User: How does this starting minibinder sit on its target, the ribonuclease P protein component from Bacteroidota?

Target: MAVAMQTFRKNERLCSATEIDRLFREGKTLFRHPLKLIWLPAAWEGPPVVKVIISVPKRNFRHAVSRNRIRRMIRECYRKNKWILSEGLGDQKCTLGLVFSGKEIPQYIKLEPIIIQLFRRLIQEHEKAAG

Starting binder: SRERLLEHIKRLAEGFQKNNLDAAKEAIIEEKGIEPSEVTEAMILGAMFEFLMDVFSMAQEAIEEEGEEDEYSELYKDEEEFEEVAKEVIEELQ

Here is the predicted structure of the unmutated complex.
């Protein structure tokens, strides 16, 4: 039996052009170079708390190997730190987009603090709207 | 159709103006190292263009990853057409 060590399962992925269109149309953006975070409160039955998509624009990185490397790095940052969102959102669900806006392949050690900062800002904004 | 794409991009641009203008200004100020009073309309419209192209990029990623299409997937298949219409929408705002 496979060990359930997966921290980024298929049901946590935002997979629909319709949902992504709504995310950008209605969501709010937070920025800290080299990441953009777009988020929108949502509702659905059952887990997860967050559905996320990670994008590395082709217009900035023409080689798929480079985009996949950056995408994997951001995915690992998300996997390790998504607990911040789970704790801060409580029963509130959200859709989430993470866009790499930098011009060069980042170092993991520099990227992770940035994603943590963005997650804490998201929770700050959530608490302000709820208040 | 191109009419449907135009309508959708206009709605995305409206969303940018309604929900993302302050964040765009913050990003411009940080990236350029300028004072808030130095942010120009041209810079904001540039940020709106990048926002619109980020929608395309993210939607295309979702389509490629899933292999499944929904009612909005057609809007995000042709980057050149999307970019052309996005530029038209931005020009109308000037």
């Amino acid at each position: 039996m496979a060990v359930a060590m997966q921290t980024f399962r298929k049901n946590e992925r935002l997979c629909s052009a319709t949902e992504i269109d709504r995310l950008f149309r209605e969501g709010k953006t937070l920025f800290r170079h080299p990441l953009k975070l777009i988020w929108l409160p949502a509702a659905w039955e059952g887990p997860p708390v967050v559905k996320v998509i990670i994008s590395v624009p082709k217009r900035n990185f023409r080689h798929a190997v480079s985009r996949n490397r950056i995408r994997r790095m951001i995915r690992e940052c998300y996997r390790k730190n998504k607990w911040i969102l789970s704790e801060g959102l409580g029963d509130q669900k959200c859709t989430l987009g993470l866009v790499f806006s930098g011009k060069e392949i980042p170092q993991y050690i520099k990227l992770e603090p940035i994603i943590i900062q963005l997650f804490r800002r998201l929770i700050q904004e959530h608490e302000k709207a709820a208040g | 159709s191109r009419e449907r794409l135009l309508e959708h991009i206009k709605r995305l641009a409206e969303g940018f103006q309604k929900n993302n203008l302050d964040a765009a200004k913050e990003a411009i100020i940080e990236e350029k190292g300028i004072e808030p009073s130095e942010v120009t309309e041209a810079m904001i419209l540039g940020a709106m263009f990048e926002f619109l192209m980020d929608v395309f990029s993210m939607a295309q990623e979702a389509i490629e990853e899933e292999g499944e299409e929904d009612e909005y997937s057609e809007l995000y298949k042709d980057e050149e057409e999307f970019e052309e219409v996005a530029k038209e929408v931005i020009e109308e705002l000037q």

Model: The binder's second helix lies across the target's helix and sheet. Binder M58 nestles among target I20, F24 and I53, while binder D54 forms salt bridges with target K36 and R59. All structures and binding effects here are computed, not measured.

User: What happens with V55M and L75Y?

Model: Predicted binding is stronger, and this becomes the working design. In the second helix, V55 touches only target F24, whereas the longer methionine also reaches I20 and D21. Binder position 75 makes no lasting contact either way, so methionine's reach is the likelier explanation, though neither change is tested alone.

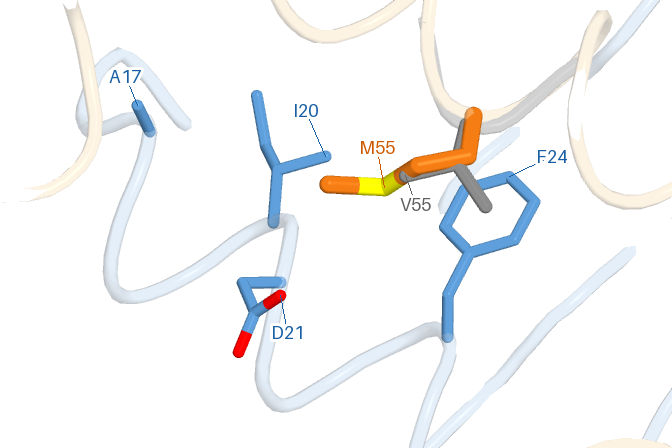
V55M beside target A17, I20, D21 and F24, with the old side chain gray, the new orange and the target blue. Only one of the repeated predictions is pictured each time, with dashes for its possible hydrogen bonds; only those that persist from model to model count as bonds in the text.

User: And F49Y with E79Q?

Model: Predicted affinity is essentially unchanged, so neither is kept. Both original residues only graze target R59, and their replacements have no steady contact, suggesting peripheral positions.

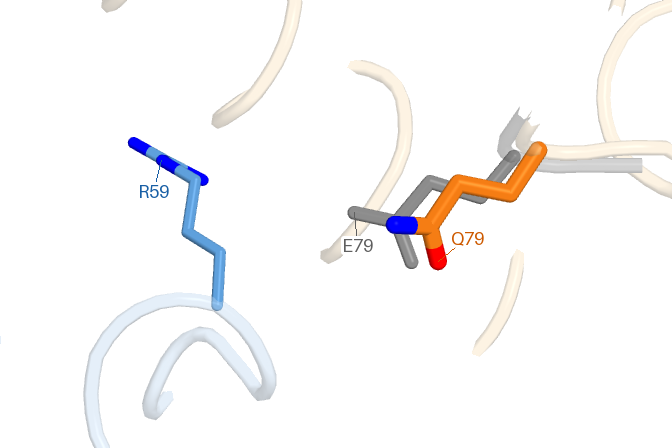
E79Q near target R59.

User: What about L12P, E66D and E68L?

Model: Predicted affinity is higher, and all three join the working design. In the first helix, L12 rests on target R25, while proline's compact ring also meets F24. D66 keeps the contact with target C15, which loop position 68 still just brushes. The added nonpolar contact may help, but the credit is shared.

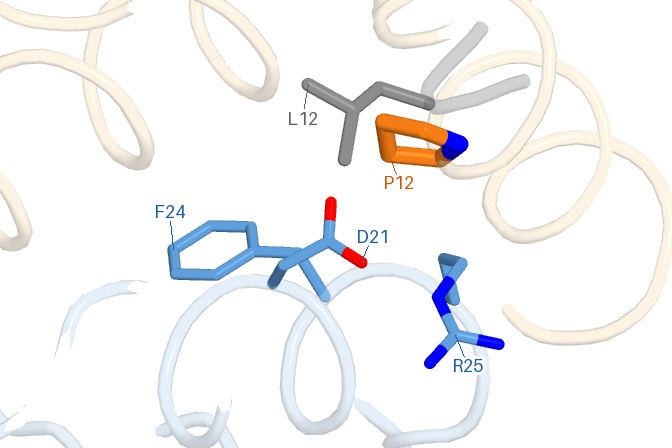
L12P near target D21, F24 and R25.

User: How do G15S and L52T fare?

Model: They give much weaker predicted binding. G15 skims target F24 and R25; serine hydrogen-bonds to R25's backbone, but binder H8 and N20 each lose a hydrogen bond. Position 52 stays off the target. Serine may crowd the first helix, or threonine may destabilize the second.

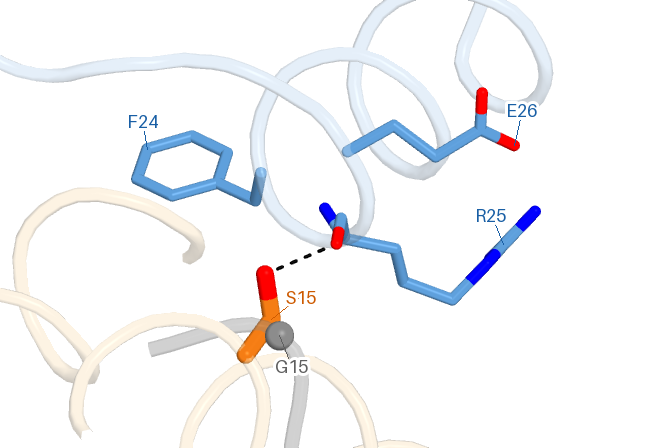
G15S beside target F24, R25 and E26.

User: Suppose we make K32L and M55L.

Model: Predicted binding is weaker. Position 32 stays clear of the target, and leucine, like methionine, touches target F24. Binder E65 loses its salt bridge to target R13, so the branched leucine may seat the helix differently.

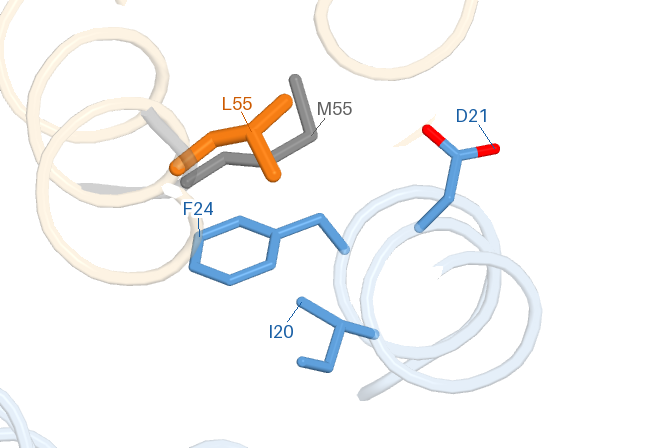
M55L beside target I20, D21 and F24.

User: What do P12L, E50S and Y72I do?

Model: Predicted affinity holds about level, and the working design stays. Leucine keeps proline's contacts, suggesting proline is not essential. Position 50 trades a salt bridge with target R59 for a hydrogen bond to K36. In the third helix, isoleucine retains tyrosine's contacts with target A17 and D21 but loses T18.

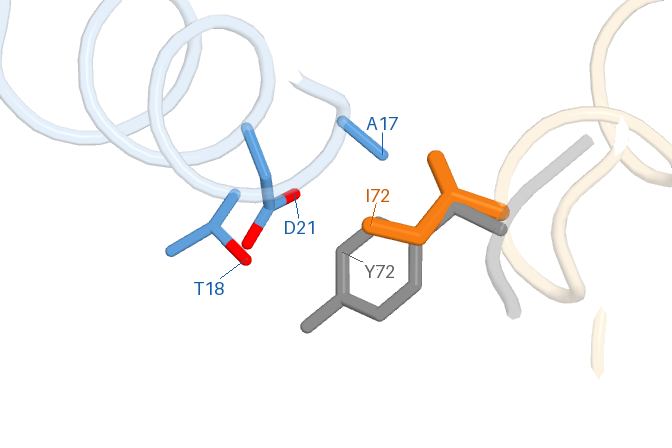
Y72I beside target A17, T18 and D21.

User: And D70V with E79R?

Model: Predicted affinity is far lower. The binder's loop residue D70 hydrogen-bonds to target T18 and the backbone of A17 and T18, where a helix begins. A carboxylate suits such exposed backbone NH groups; valine merely leans on A17. Position 79 has little contact either way, so the lost bonds are the likelier cause.

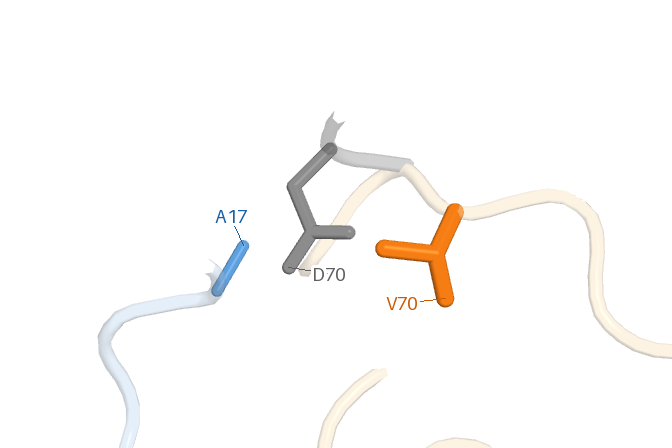
D70V near target A17, with the old binder laid onto the new pose.

User: What about G15S, F51W and S73A?

Model: The result is weaker predicted binding. Tryptophan keeps phenylalanine's contacts with target F24 and I38, and position 73 remains marginal. Serine again bonds to the target backbone, while binder P12 loses target R25. Both designs with G15S fall back, hinting that this spot has little room.

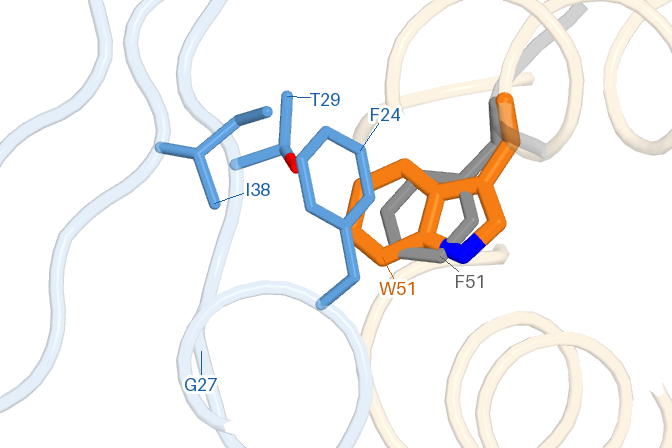
F51W among target F24, G27, T29 and I38.

User: How about N19S, F51E and A62Q?

Model: Predicted binding is much weaker, and the binder shifts. S19 hydrogen-bonds to target T29, E51 pairs with target K36, and Q62 reaches target R75. However, position 51 loses target I38, and binder M58 loses target I20. The new polar bonds probably cannot repay the disturbed hydrophobic packing.

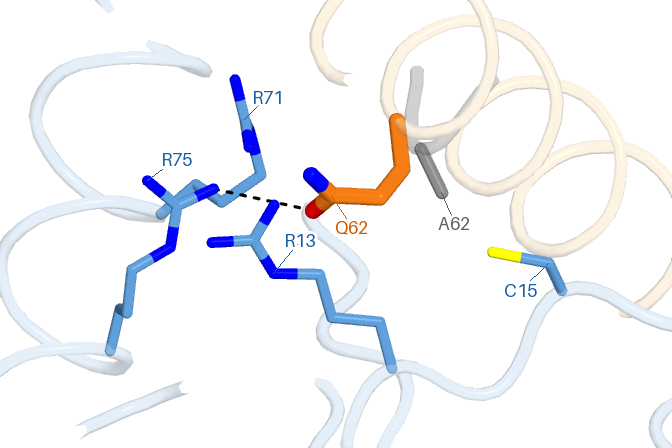
A62Q near target R13, C15, R71 and R75, with the old binder laid onto the new pose.

User: What comes of S57L and Q60D?

Model: Predicted affinity is markedly lower, even though D60 forms a salt bridge with target K58, which glutamine hardly reaches. Leucine touches target P57 as serine does, but its bulk may pry the surfaces apart. Aspartate also suits helices less well than glutamine.

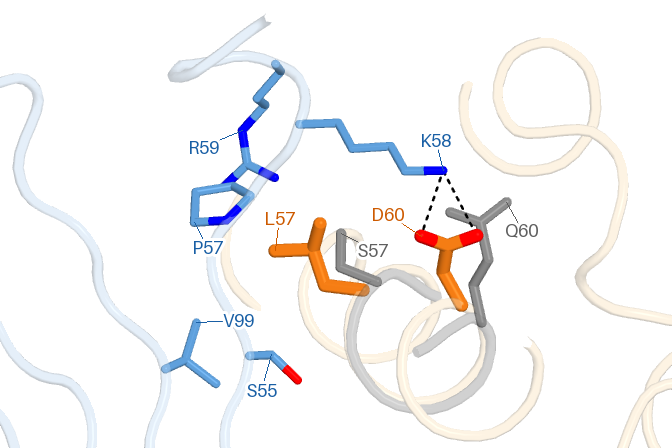
S57L and Q60D near target S55, P57, K58, R59 and V99.

User: And E31D, F51Y and E64V?

Model: Predicted binding is much the same, so these are not adopted. Tyrosine preserves the ring's contacts with target F24 and I38 and adds a hydrogen bond to F24's backbone. D31 loses target F31, and V64 gives up the salt bridge to target K58. Those losses may be minor or offset.

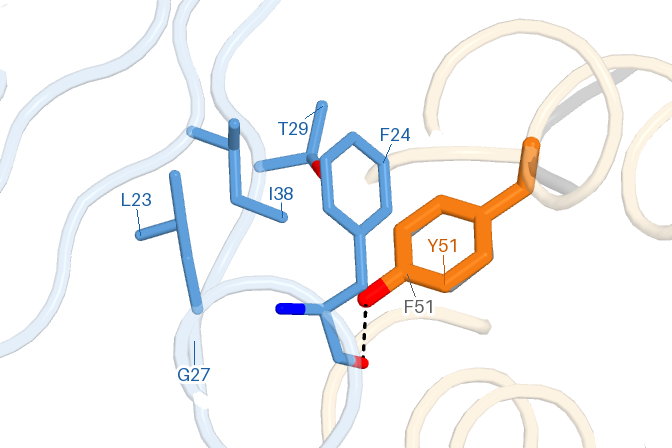
F51Y among target L23, F24, G27, T29 and I38.

User: What happens with D54R, E65Q and E79L?

Model: Predicted affinity is far lower, and no reliable bound arrangement emerges. In the working design, D54 pairs with target K36 and R59, and E65 with target R13. Removing three acids and adding arginine probably repels this basic surface.

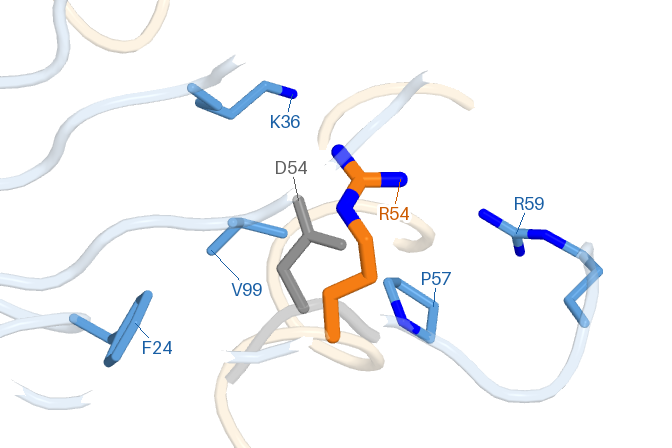
D54R near target F24, K36, P57, R59 and V99.

User: What about P12Q with A59W?

Model: Here predicted binding is weaker. Glutamine swaps proline's contacts with target F24 and R25 for a hydrogen bond to D21, which binder H8 no longer touches. Tryptophan extends alanine's contact with target I20 to A17 and D21, but may displace the first helix.

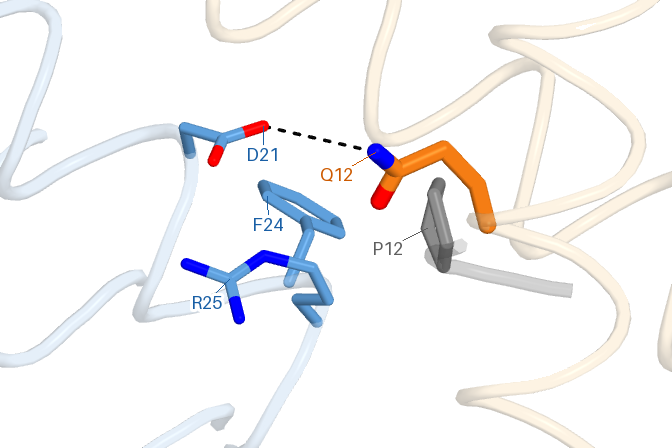
P12Q near target D21, F24 and R25.

User: How do M55A and A62L compare?

Model: Their predicted affinity is lower. Alanine still touches target F24, with less surface to offer. L62 spreads from target C15 to S16, A17 and I20, yet binder H8 loses target D21. Shrinking one side chain while enlarging another may tilt the binder.

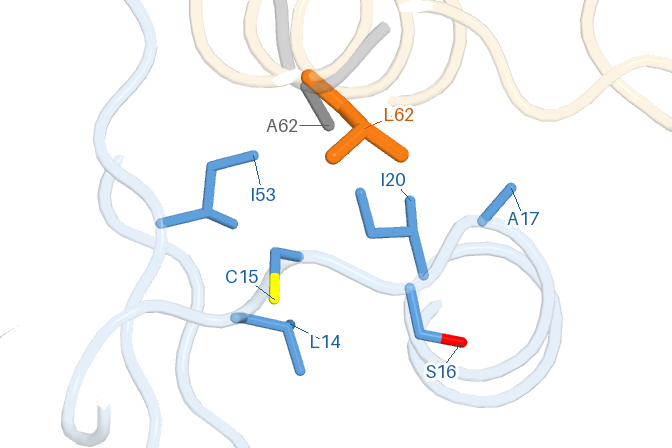
A62L among target L14, C15, S16, A17, I20 and I53.

User: And M55L, M58R and Y72E?

Model: Predicted binding is far weaker, with no dependable placement on the target. M58 ordinarily fills the hollow around target I20, F24 and I53, where burying arginine's charge is likely costly. Glutamate at 72 would also face the acidic target D21, and M55L may contribute.

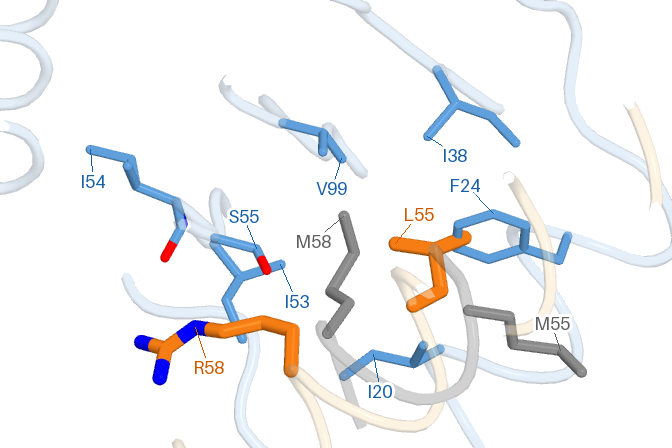
M58R and M55L near target I20, F24, I38, I53, I54, S55 and V99, with the variant laid onto the earlier design's pose.

User: What do F51L, E64D and L68S give?

Model: Much lower predicted affinity. Leucine retains target F24 but loses I38, D64 keeps the salt bridge to target K58, and serine loses a faint touch on target C15. An aromatic ring at 51 may be needed to span this patch, though the changes cannot be separated.

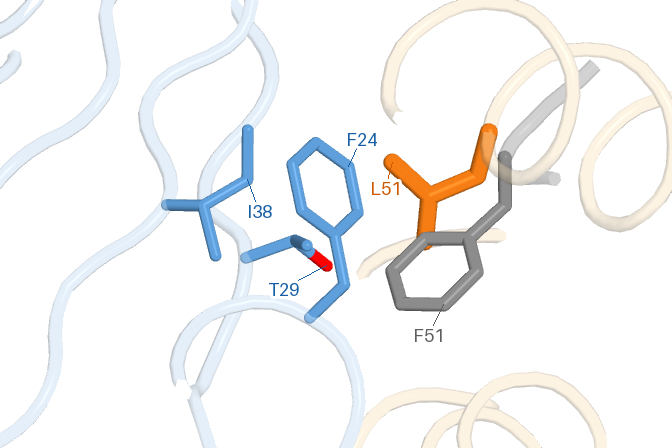
F51L near target F24, T29 and I38.

User: How about H8F, N20L and Y72G?

Model: Predicted binding is substantially weaker. Phenylalanine loses histidine's hydrogen bond to target D21, and leucine abandons asparagine's bonds to target G27 and T29. Glycine removes the ring covering target A17, T18 and D21. Several supports vanish together, so no single cause stands out.

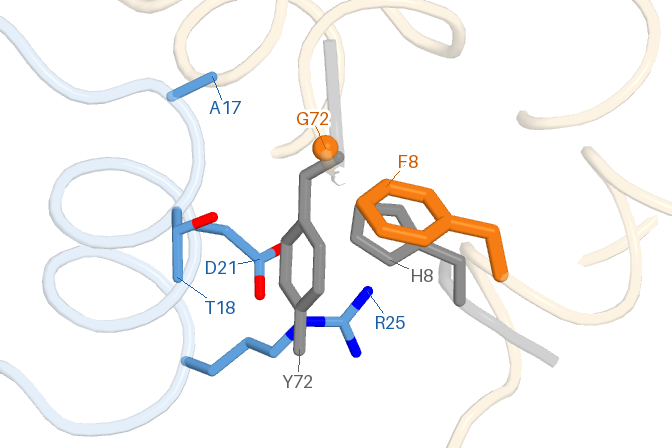
Y72G and H8F near target A17, T18, D21 and R25.

User: Which design comes out best overall?

Model: The working design carrying L12P, V55M, E66D, E68L and L75Y. Its predicted binding is far stronger than the start's, with a confidently modelled interface.

Final binder: SRERLLEHIKRPAEGFQKNNLDAAKEAIIEEKGIEPSEVTEAMILGAMFEFLMDMFSMAQEAIEEDGLEDEYSEYYKDEEEFEEVAKEVIEELQ

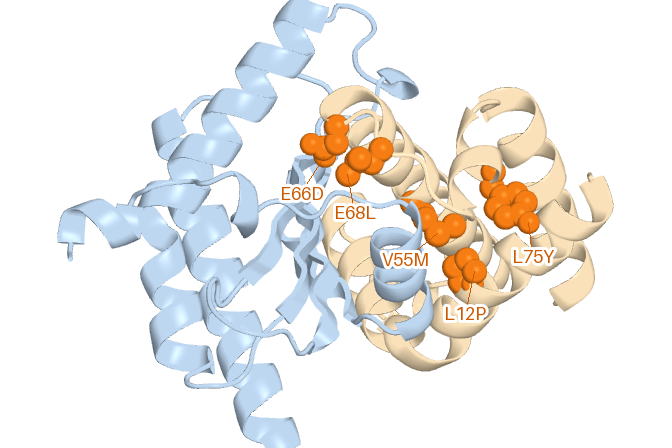
The final complex, with the target pale blue, the binder pale orange and side chains that differ from the start as orange spheres.

User: What does this target want from a binder?

Model: Every design combines changes, so single-position lessons are inferences. The predictions favor a hydrophobic center over target I20, F24, I38 and I53: methionines at binder 55 and 58, phenylalanine or tyrosine at 51, and proline or leucine at 12.

Around it, they favor acidic binder D54 and E65 facing target K36, R59 and R13, and binder D70 capping the helix at target A17 and T18. Binder H8 and N20 supply hydrogen bonds, with tyrosine or isoleucine at 72 covering target A17.

They disfavor charges at binder 51 or 58, a positive charge at 54, and added bulk at 15, 57, 59 or 62, even where it brings new contacts.